# Shaping a minibinder interface on a Clostridiaceae dUTPase

A lone tyrosine, carried on a loop, stands out in the binding site on this dUTPase from Clostridiaceae. Beside it runs a helical surface where leucine and isoleucine side chains lie among aspartates and glutamates. The binder is a 63-residue miniprotein that meets this surface with its second and third helices.

Target sequence: MNLKKLFELQENLDEHITKNHSLQGKSLLSEKILALQVELAELANETRCFKYWSIKSPSNKLTILEEYVDCLHFILTLGLEQNFKDLTLQPKNLNYSLTEQILNLYIDINDFMICSSKDHYITLFEDFLDLGINLGFSEKDVEKAYLKKNNINHDRQNNGY

Starting binder sequence: VSAEDFTEEEVRRRARELGASDEALRALLRALRRLQHGKPFVQRFGLDKIRRLFERLARRRRQ

All structures and effects on binding described here are computed, not measured. Each candidate is made from the best design so far, called the baseline, and is compared with it.

## The two ends of the interface

The first candidate carries A24I in binder helix 2, and its predicted binding moves downward. Alanine only grazes target D119, whereas isoleucine rests against it. Elsewhere, binder K49 trades target N104 and D108 for D111 and H120. A hydrocarbon group offers a carboxylate no replacement for the water it displaces, which may explain why closer contact does not help. The starting design remains the baseline.

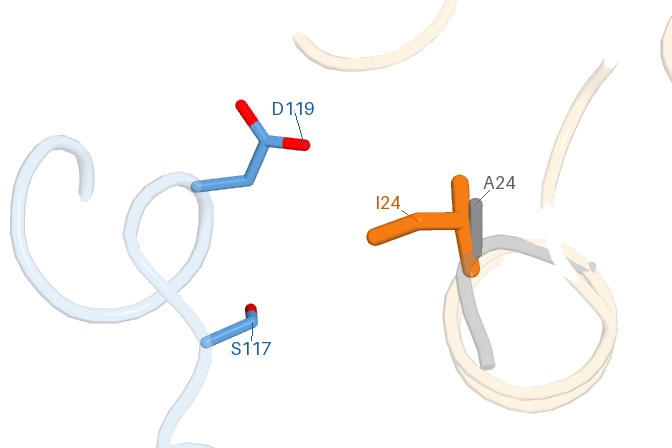
A24I beside target S117 and D119, with the old binder laid onto the new pose, the old side chain in gray, the new one in orange and target residues in blue. Only one of the repeated predictions is pictured each time, with dashes for its possible hydrogen bonds; the text counts only contacts that most of the models share.

F41L, in helix 3, amounts to a predicted improvement. Phenylalanine lies against target E100 and L103, and the smaller leucine keeps only E100. Other binder residues gain partners, however: F45 reaches target I107 while leaving Q101, R30 meets target D111, and R56 forms a hydrogen bond to target T123. Less bulk at position 41 may let the helices settle more favorably. F41L is carried forward.

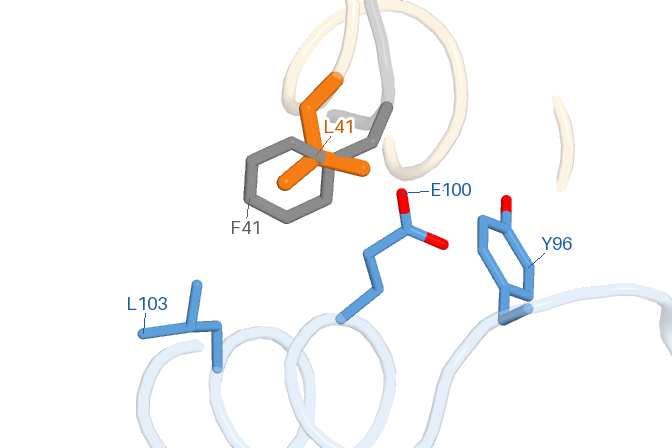
F41L with target Y96, E100 and L103.

The modelled outcome of R60K, near the end of helix 3, is a less stable complex. Both side chains form a salt bridge with target D119, so the local contact does not explain the difference. Farther away, binder R30 loses target D111, while binder K49 gains it and leaves N104 and T123. Conserving the charge is apparently not enough, and the baseline keeps arginine.

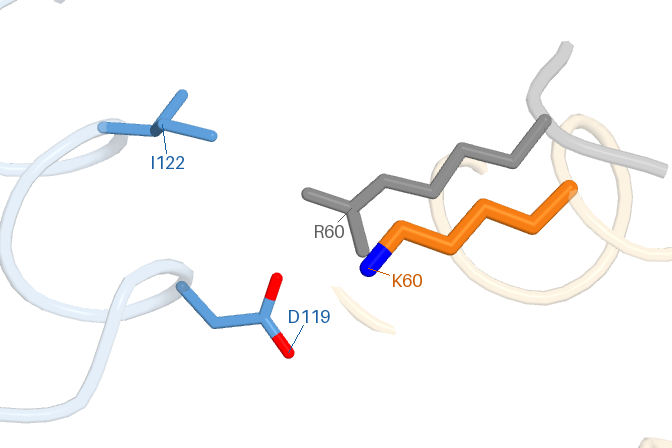
R60K with target D119 and I122.

## The central helical face

Together, R34Y, D48V and R56M are expected to impair binding severely. At binder position 34, a salt bridge to target D111 gives way to a hydrogen bond with it and packing against I107 and D111. Valine at 48 cannot reproduce the aspartate's hydrogen bond to target Y96, the loop tyrosine.

Methionine at 56 lies against target D119 and I122, but lacks the arginine's salt bridges to D119 and E126 and its hydrogen bonds to T123 and the D119 backbone. These polar losses plausibly dominate, although no single substitution can be blamed. The set is not kept.

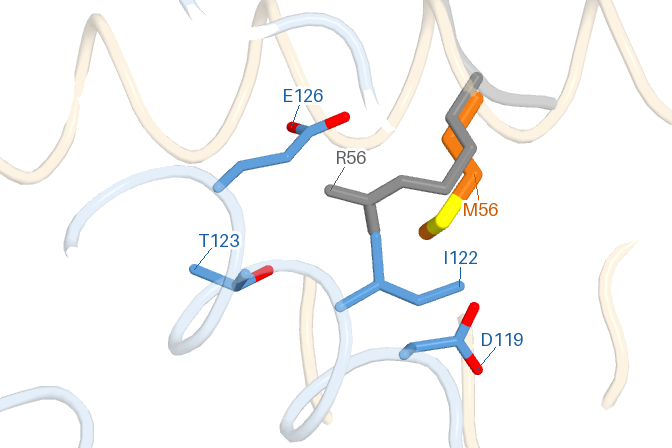
R56M with target D119, I122, T123 and E126.

Per the model, binding falls sharply after F45Q. In the baseline, this helix 3 phenylalanine spreads across target Y96, E100, N104 and I107. Glutamine retains N104 and I107 and adds a hydrogen bond to D108, but gives up Y96 and E100, while binder K49 loses its bonds to target N104 and D108. A flexible amide seems a poor replacement for a broad ring that spans the target's loop and helix. F45 stays.

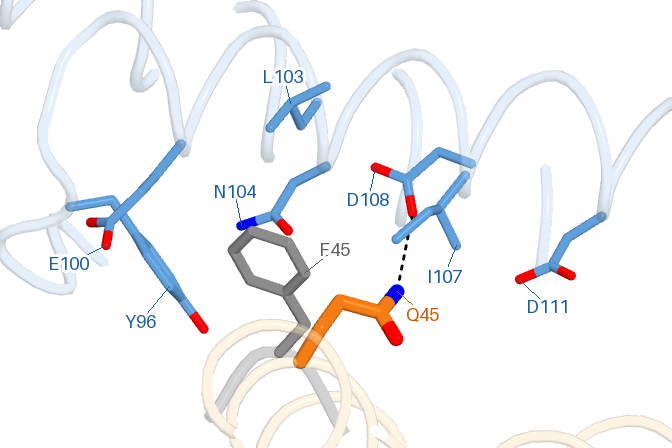
F45Q among target Y96, E100, L103, N104, I107, D108 and D111.

The combination of F45N, R52E and R56P is a large predicted setback. No reliable bound arrangement emerges, so only the old contacts can guide interpretation. The candidate removes the F45 ring and the R56 polar network, and puts a negative charge where binder R52 pairs with target E126 and D127. Proline may also disrupt helix 3, since it has no backbone amide hydrogen to donate. The baseline is unchanged.

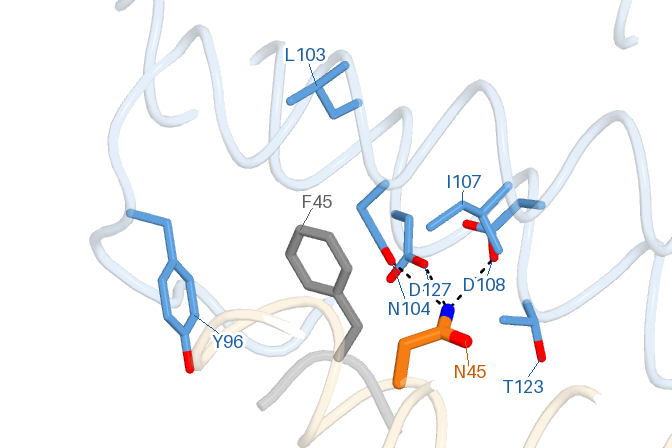
F45N with target residues including Y96, L103, N104 and I107.

Introduced together, E4H, A24S and R34Y stabilize the modelled complex. Binder position 4, in a loop, has no persistent contact with the target before or after. Serine at 24 turns a glancing approach to target D119 into a hydrogen bond, offering the carboxylate a donor that isoleucine lacks. Tyrosine at 34 again replaces the salt bridge to target D111 with a hydrogen bond and lies against I107 and D111, a reasonable match for neighboring nonpolar and acidic residues.

Binder R30 also gains contact with target I114, while K49 loses target T123 and R52 loses target E126. The credit cannot be divided among the substitutions, though the result suggests that R34Y was not the main liability when paired with D48V and R56M. All three join F41L in the new baseline.

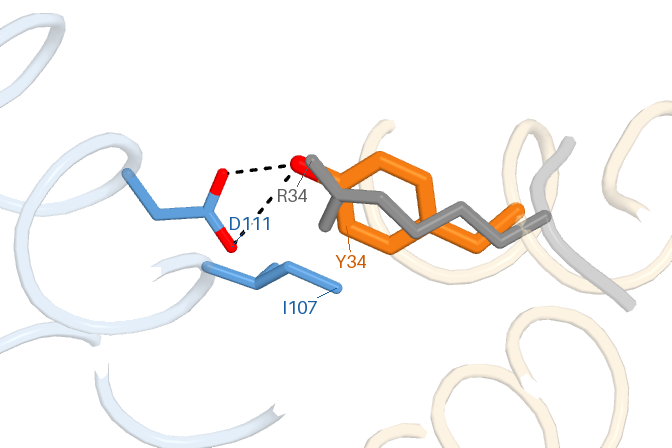
R34Y with target I107 and D111.

## The acidic patch and the tyrosine loop

R56Y probably weakens binding greatly, according to the model. Tyrosine rests against target D119 and I122 but makes none of the arginine's salt bridges or hydrogen bonds, and binder R60 loses its bridge to D119 as well. Binder R52 and R59 take up target E126 without rescuing the result. This acidic pocket appears to need more than surface coverage, and R56 is retained.

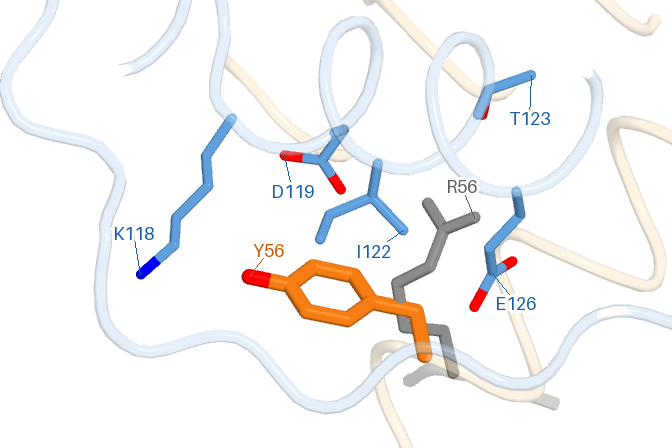
R56Y with target K118, D119, I122, T123 and E126.

After D48N, computed binding drops far below the baseline. The helix 3 aspartate sits against target L94 and Y96 and forms a hydrogen bond with Y96. Asparagine only brushes these residues, and binder R44 also stops packing against Y96. Because aspartate and asparagine are nearly the same size, the result points to the carboxylate itself, a stronger hydrogen-bond acceptor than the amide. Aspartate remains in place.

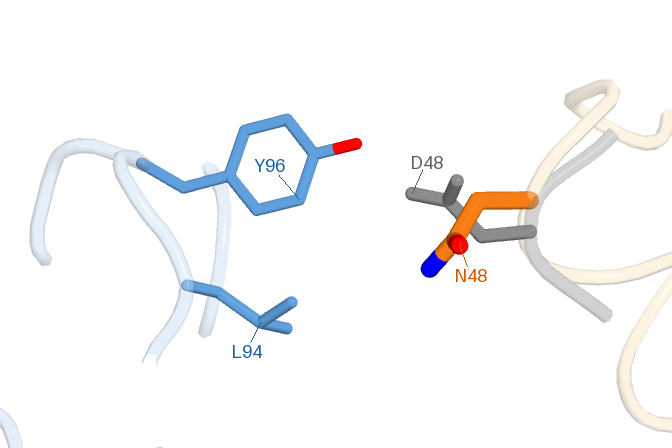
D48N beside target L94 and Y96.

## The rim of the site

The candidate combining E23K, L53V and R60H is a predicted setback. Binder position 23 still touches target S117 despite the charge reversal, and valine at 53 still touches target D119. Histidine at 60, shorter than arginine and mostly uncharged at neutral pH, loses the salt bridge to D119 and finds no lasting partner. That loss is the most visible explanation, though it is not isolated here. Binder R52 regains target E126, but the candidate is set aside.

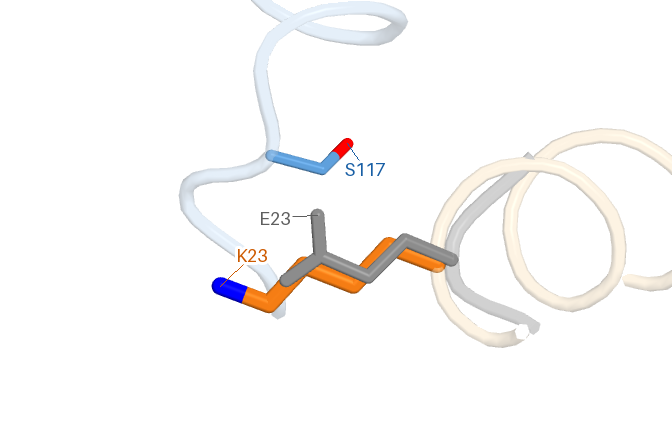
E23K beside target S117.

A31L, in helix 2, leaves the predicted stability of the complex about unchanged. Alanine has no regular contact with the target, whereas leucine reaches H120. Binder R30 also meets H120, and E23 bonds to the backbone of target K118, but salt bridges from binder K49 to target D127 and from binder R52 to target D130 disappear. Gains and losses may roughly cancel. The baseline keeps alanine.

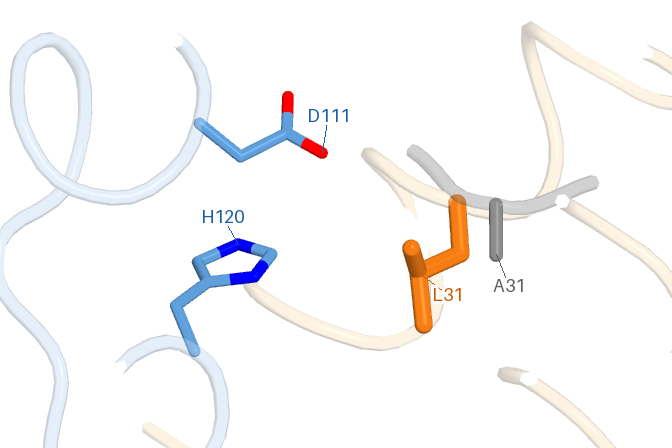
A31L with target D111 and H120.

E55D is expected to make little or no difference to binding. Glutamate on helix 3 forms a salt bridge with target K92, which aspartate, one methylene shorter, scarcely reaches. Meanwhile binder R52 recovers target E126. Either the K92 bridge contributes little, as is common for ion pairs exposed to water, or the recovered pairing offsets it. The substitution is not adopted.

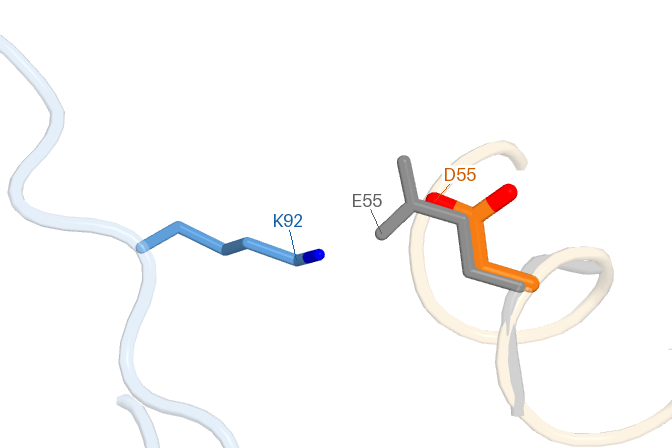
E55D beside target K92.

## The contact face of helix 3

With R56L, modelled binding moves steeply downward. Leucine preserves the packing against target I122 but abandons the bonds to D119, T123 and E126. Binder R52 again picks up E126, and again this is insufficient. As with tyrosine, the comparison suggests that much of the value of R56 lies in its guanidinium group, which combines positive charge with several hydrogen-bond donors. The baseline stands.

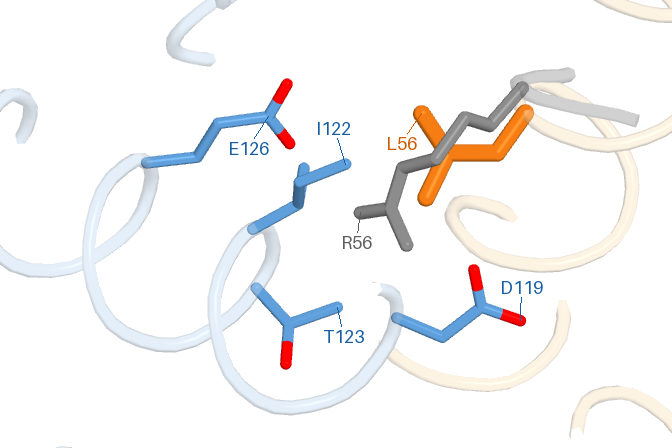
R56L with target D119, I122, T123 and E126.

Taken together, F45L, K49Q and R60A are a major setback in the prediction. The model cannot place this binder with confidence, so its new contacts are unknown. In the baseline, F45 covers target Y96, E100, L103, N104 and I107, K49 bonds to target N104, D108 and D127, and R60 pairs with target D119. Losing the ring along with two positive charges plausibly undermines both packing and charge complementarity. None of these changes is kept.

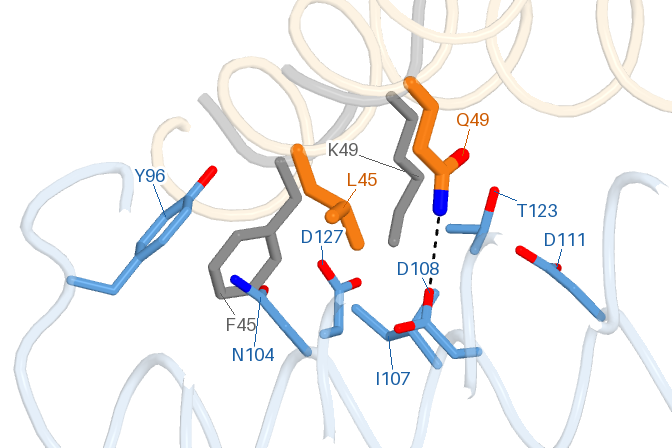
F45L and K49Q with target Y96, N104, I107, D108, D111, T123 and D127.

R56I destabilizes the computed complex. Like leucine, isoleucine keeps only target I122 among the arginine's partners, and binder R52 takes over E126. Binder K49 also shifts from target N104 and D127 to D111 and T123. The lost polar network is again the likely cost, although the contacts do not clearly explain why the penalty is milder than with leucine. Arginine stays.

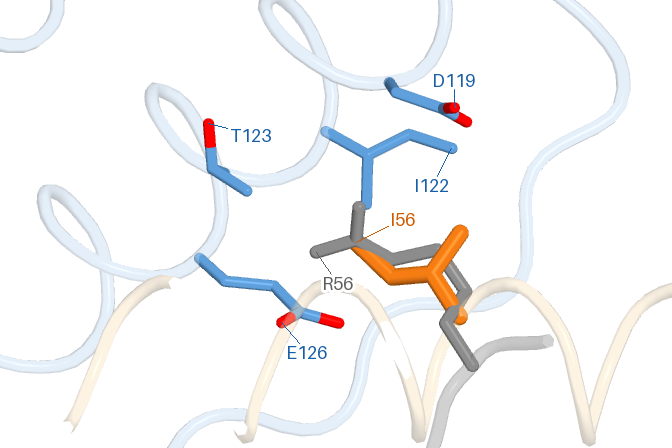
R56I with target D119, I122, T123 and E126.

## Helix 2 and its neighbors

S24E, F45P and R56L in combination are predicted to impair binding heavily. No dependable complex is obtained. Glutamate at 24 would bring a negative charge toward target D119 in place of the serine's hydrogen bond, and proline at 45 removes the ring while possibly distorting helix 3. Since R56L alone already carries a large penalty, the result says little about the other two individually. The candidate is dropped.

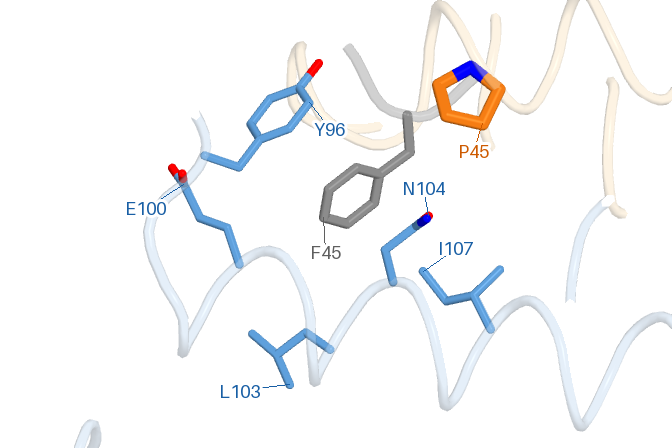
F45P with target Y96, E100, L103, N104 and I107.

Per the model, binding after Y34T moves downward from the baseline. Tyrosine lies against target I107 and D111 and forms a hydrogen bond with the latter, whereas threonine makes no sustained contact. Both carry a hydroxyl, so the difference probably lies in the reach and surface of the ring. This supports a contribution from Y34, which is retained, without showing how it compares with the original arginine on its own.

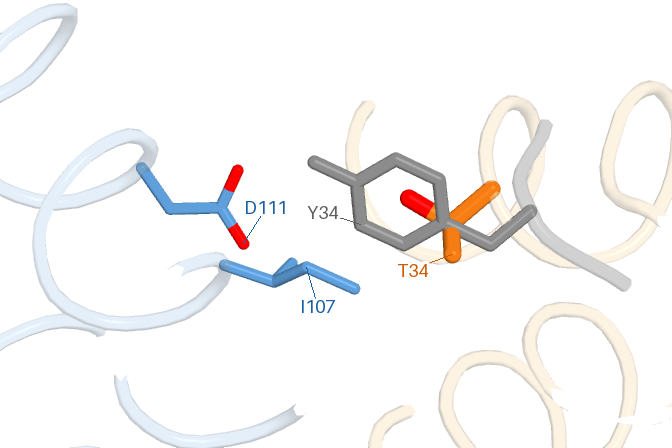
Y34T with target I107 and D111.

## The interface as a whole

The best design carries E4H, A24S, R34Y and F41L. Its predicted binding is far better than that of the starting design, and its interface is modelled with confidence.

Final binder sequence: VSAHDFTEEEVRRRARELGASDESLRALLRALRYLQHGKPLVQRFGLDKIRRLFERLARRRRQ

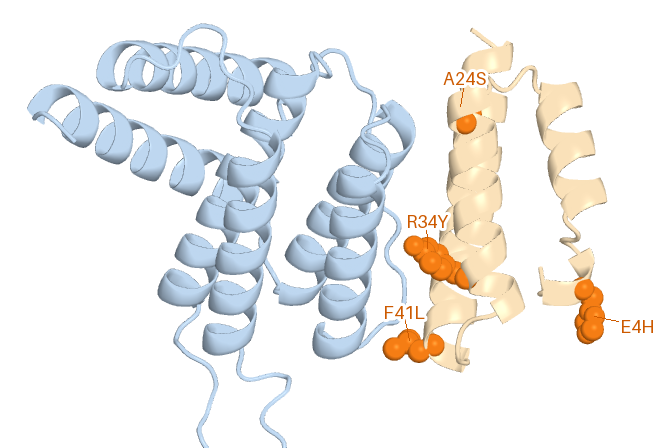
The final complex, with the target in pale blue, the binder in pale orange and the side chains that differ from the start as orange spheres.

The predictions favor a binder anchored through positions 45, 48 and 56 of helix 3. Position 45 is best served by phenylalanine, spanning the target surface from Y96 to I107, and position 48 by an aspartate that bonds to target Y96. Position 56 calls for arginine, which lies along target I122 while engaging D119, T123 and E126. Binder K49, R52 and R60 add positive charge against the surrounding acids, with arginine preferred to lysine at 60, although K49 and R52 are changed only in combinations.

Around these anchors, the model prefers leucine to phenylalanine at binder position 41 and tyrosine to threonine at 34. A small hydrogen-bond donor appears to suit position 24, while 31 and 55 tolerate the substitutions tried. The predictions argue against a bulky hydrophobic group at 24, an amide in place of the ring at 45 or the carboxylate at 48, and an uncharged side chain at 56, even one that preserves the packing.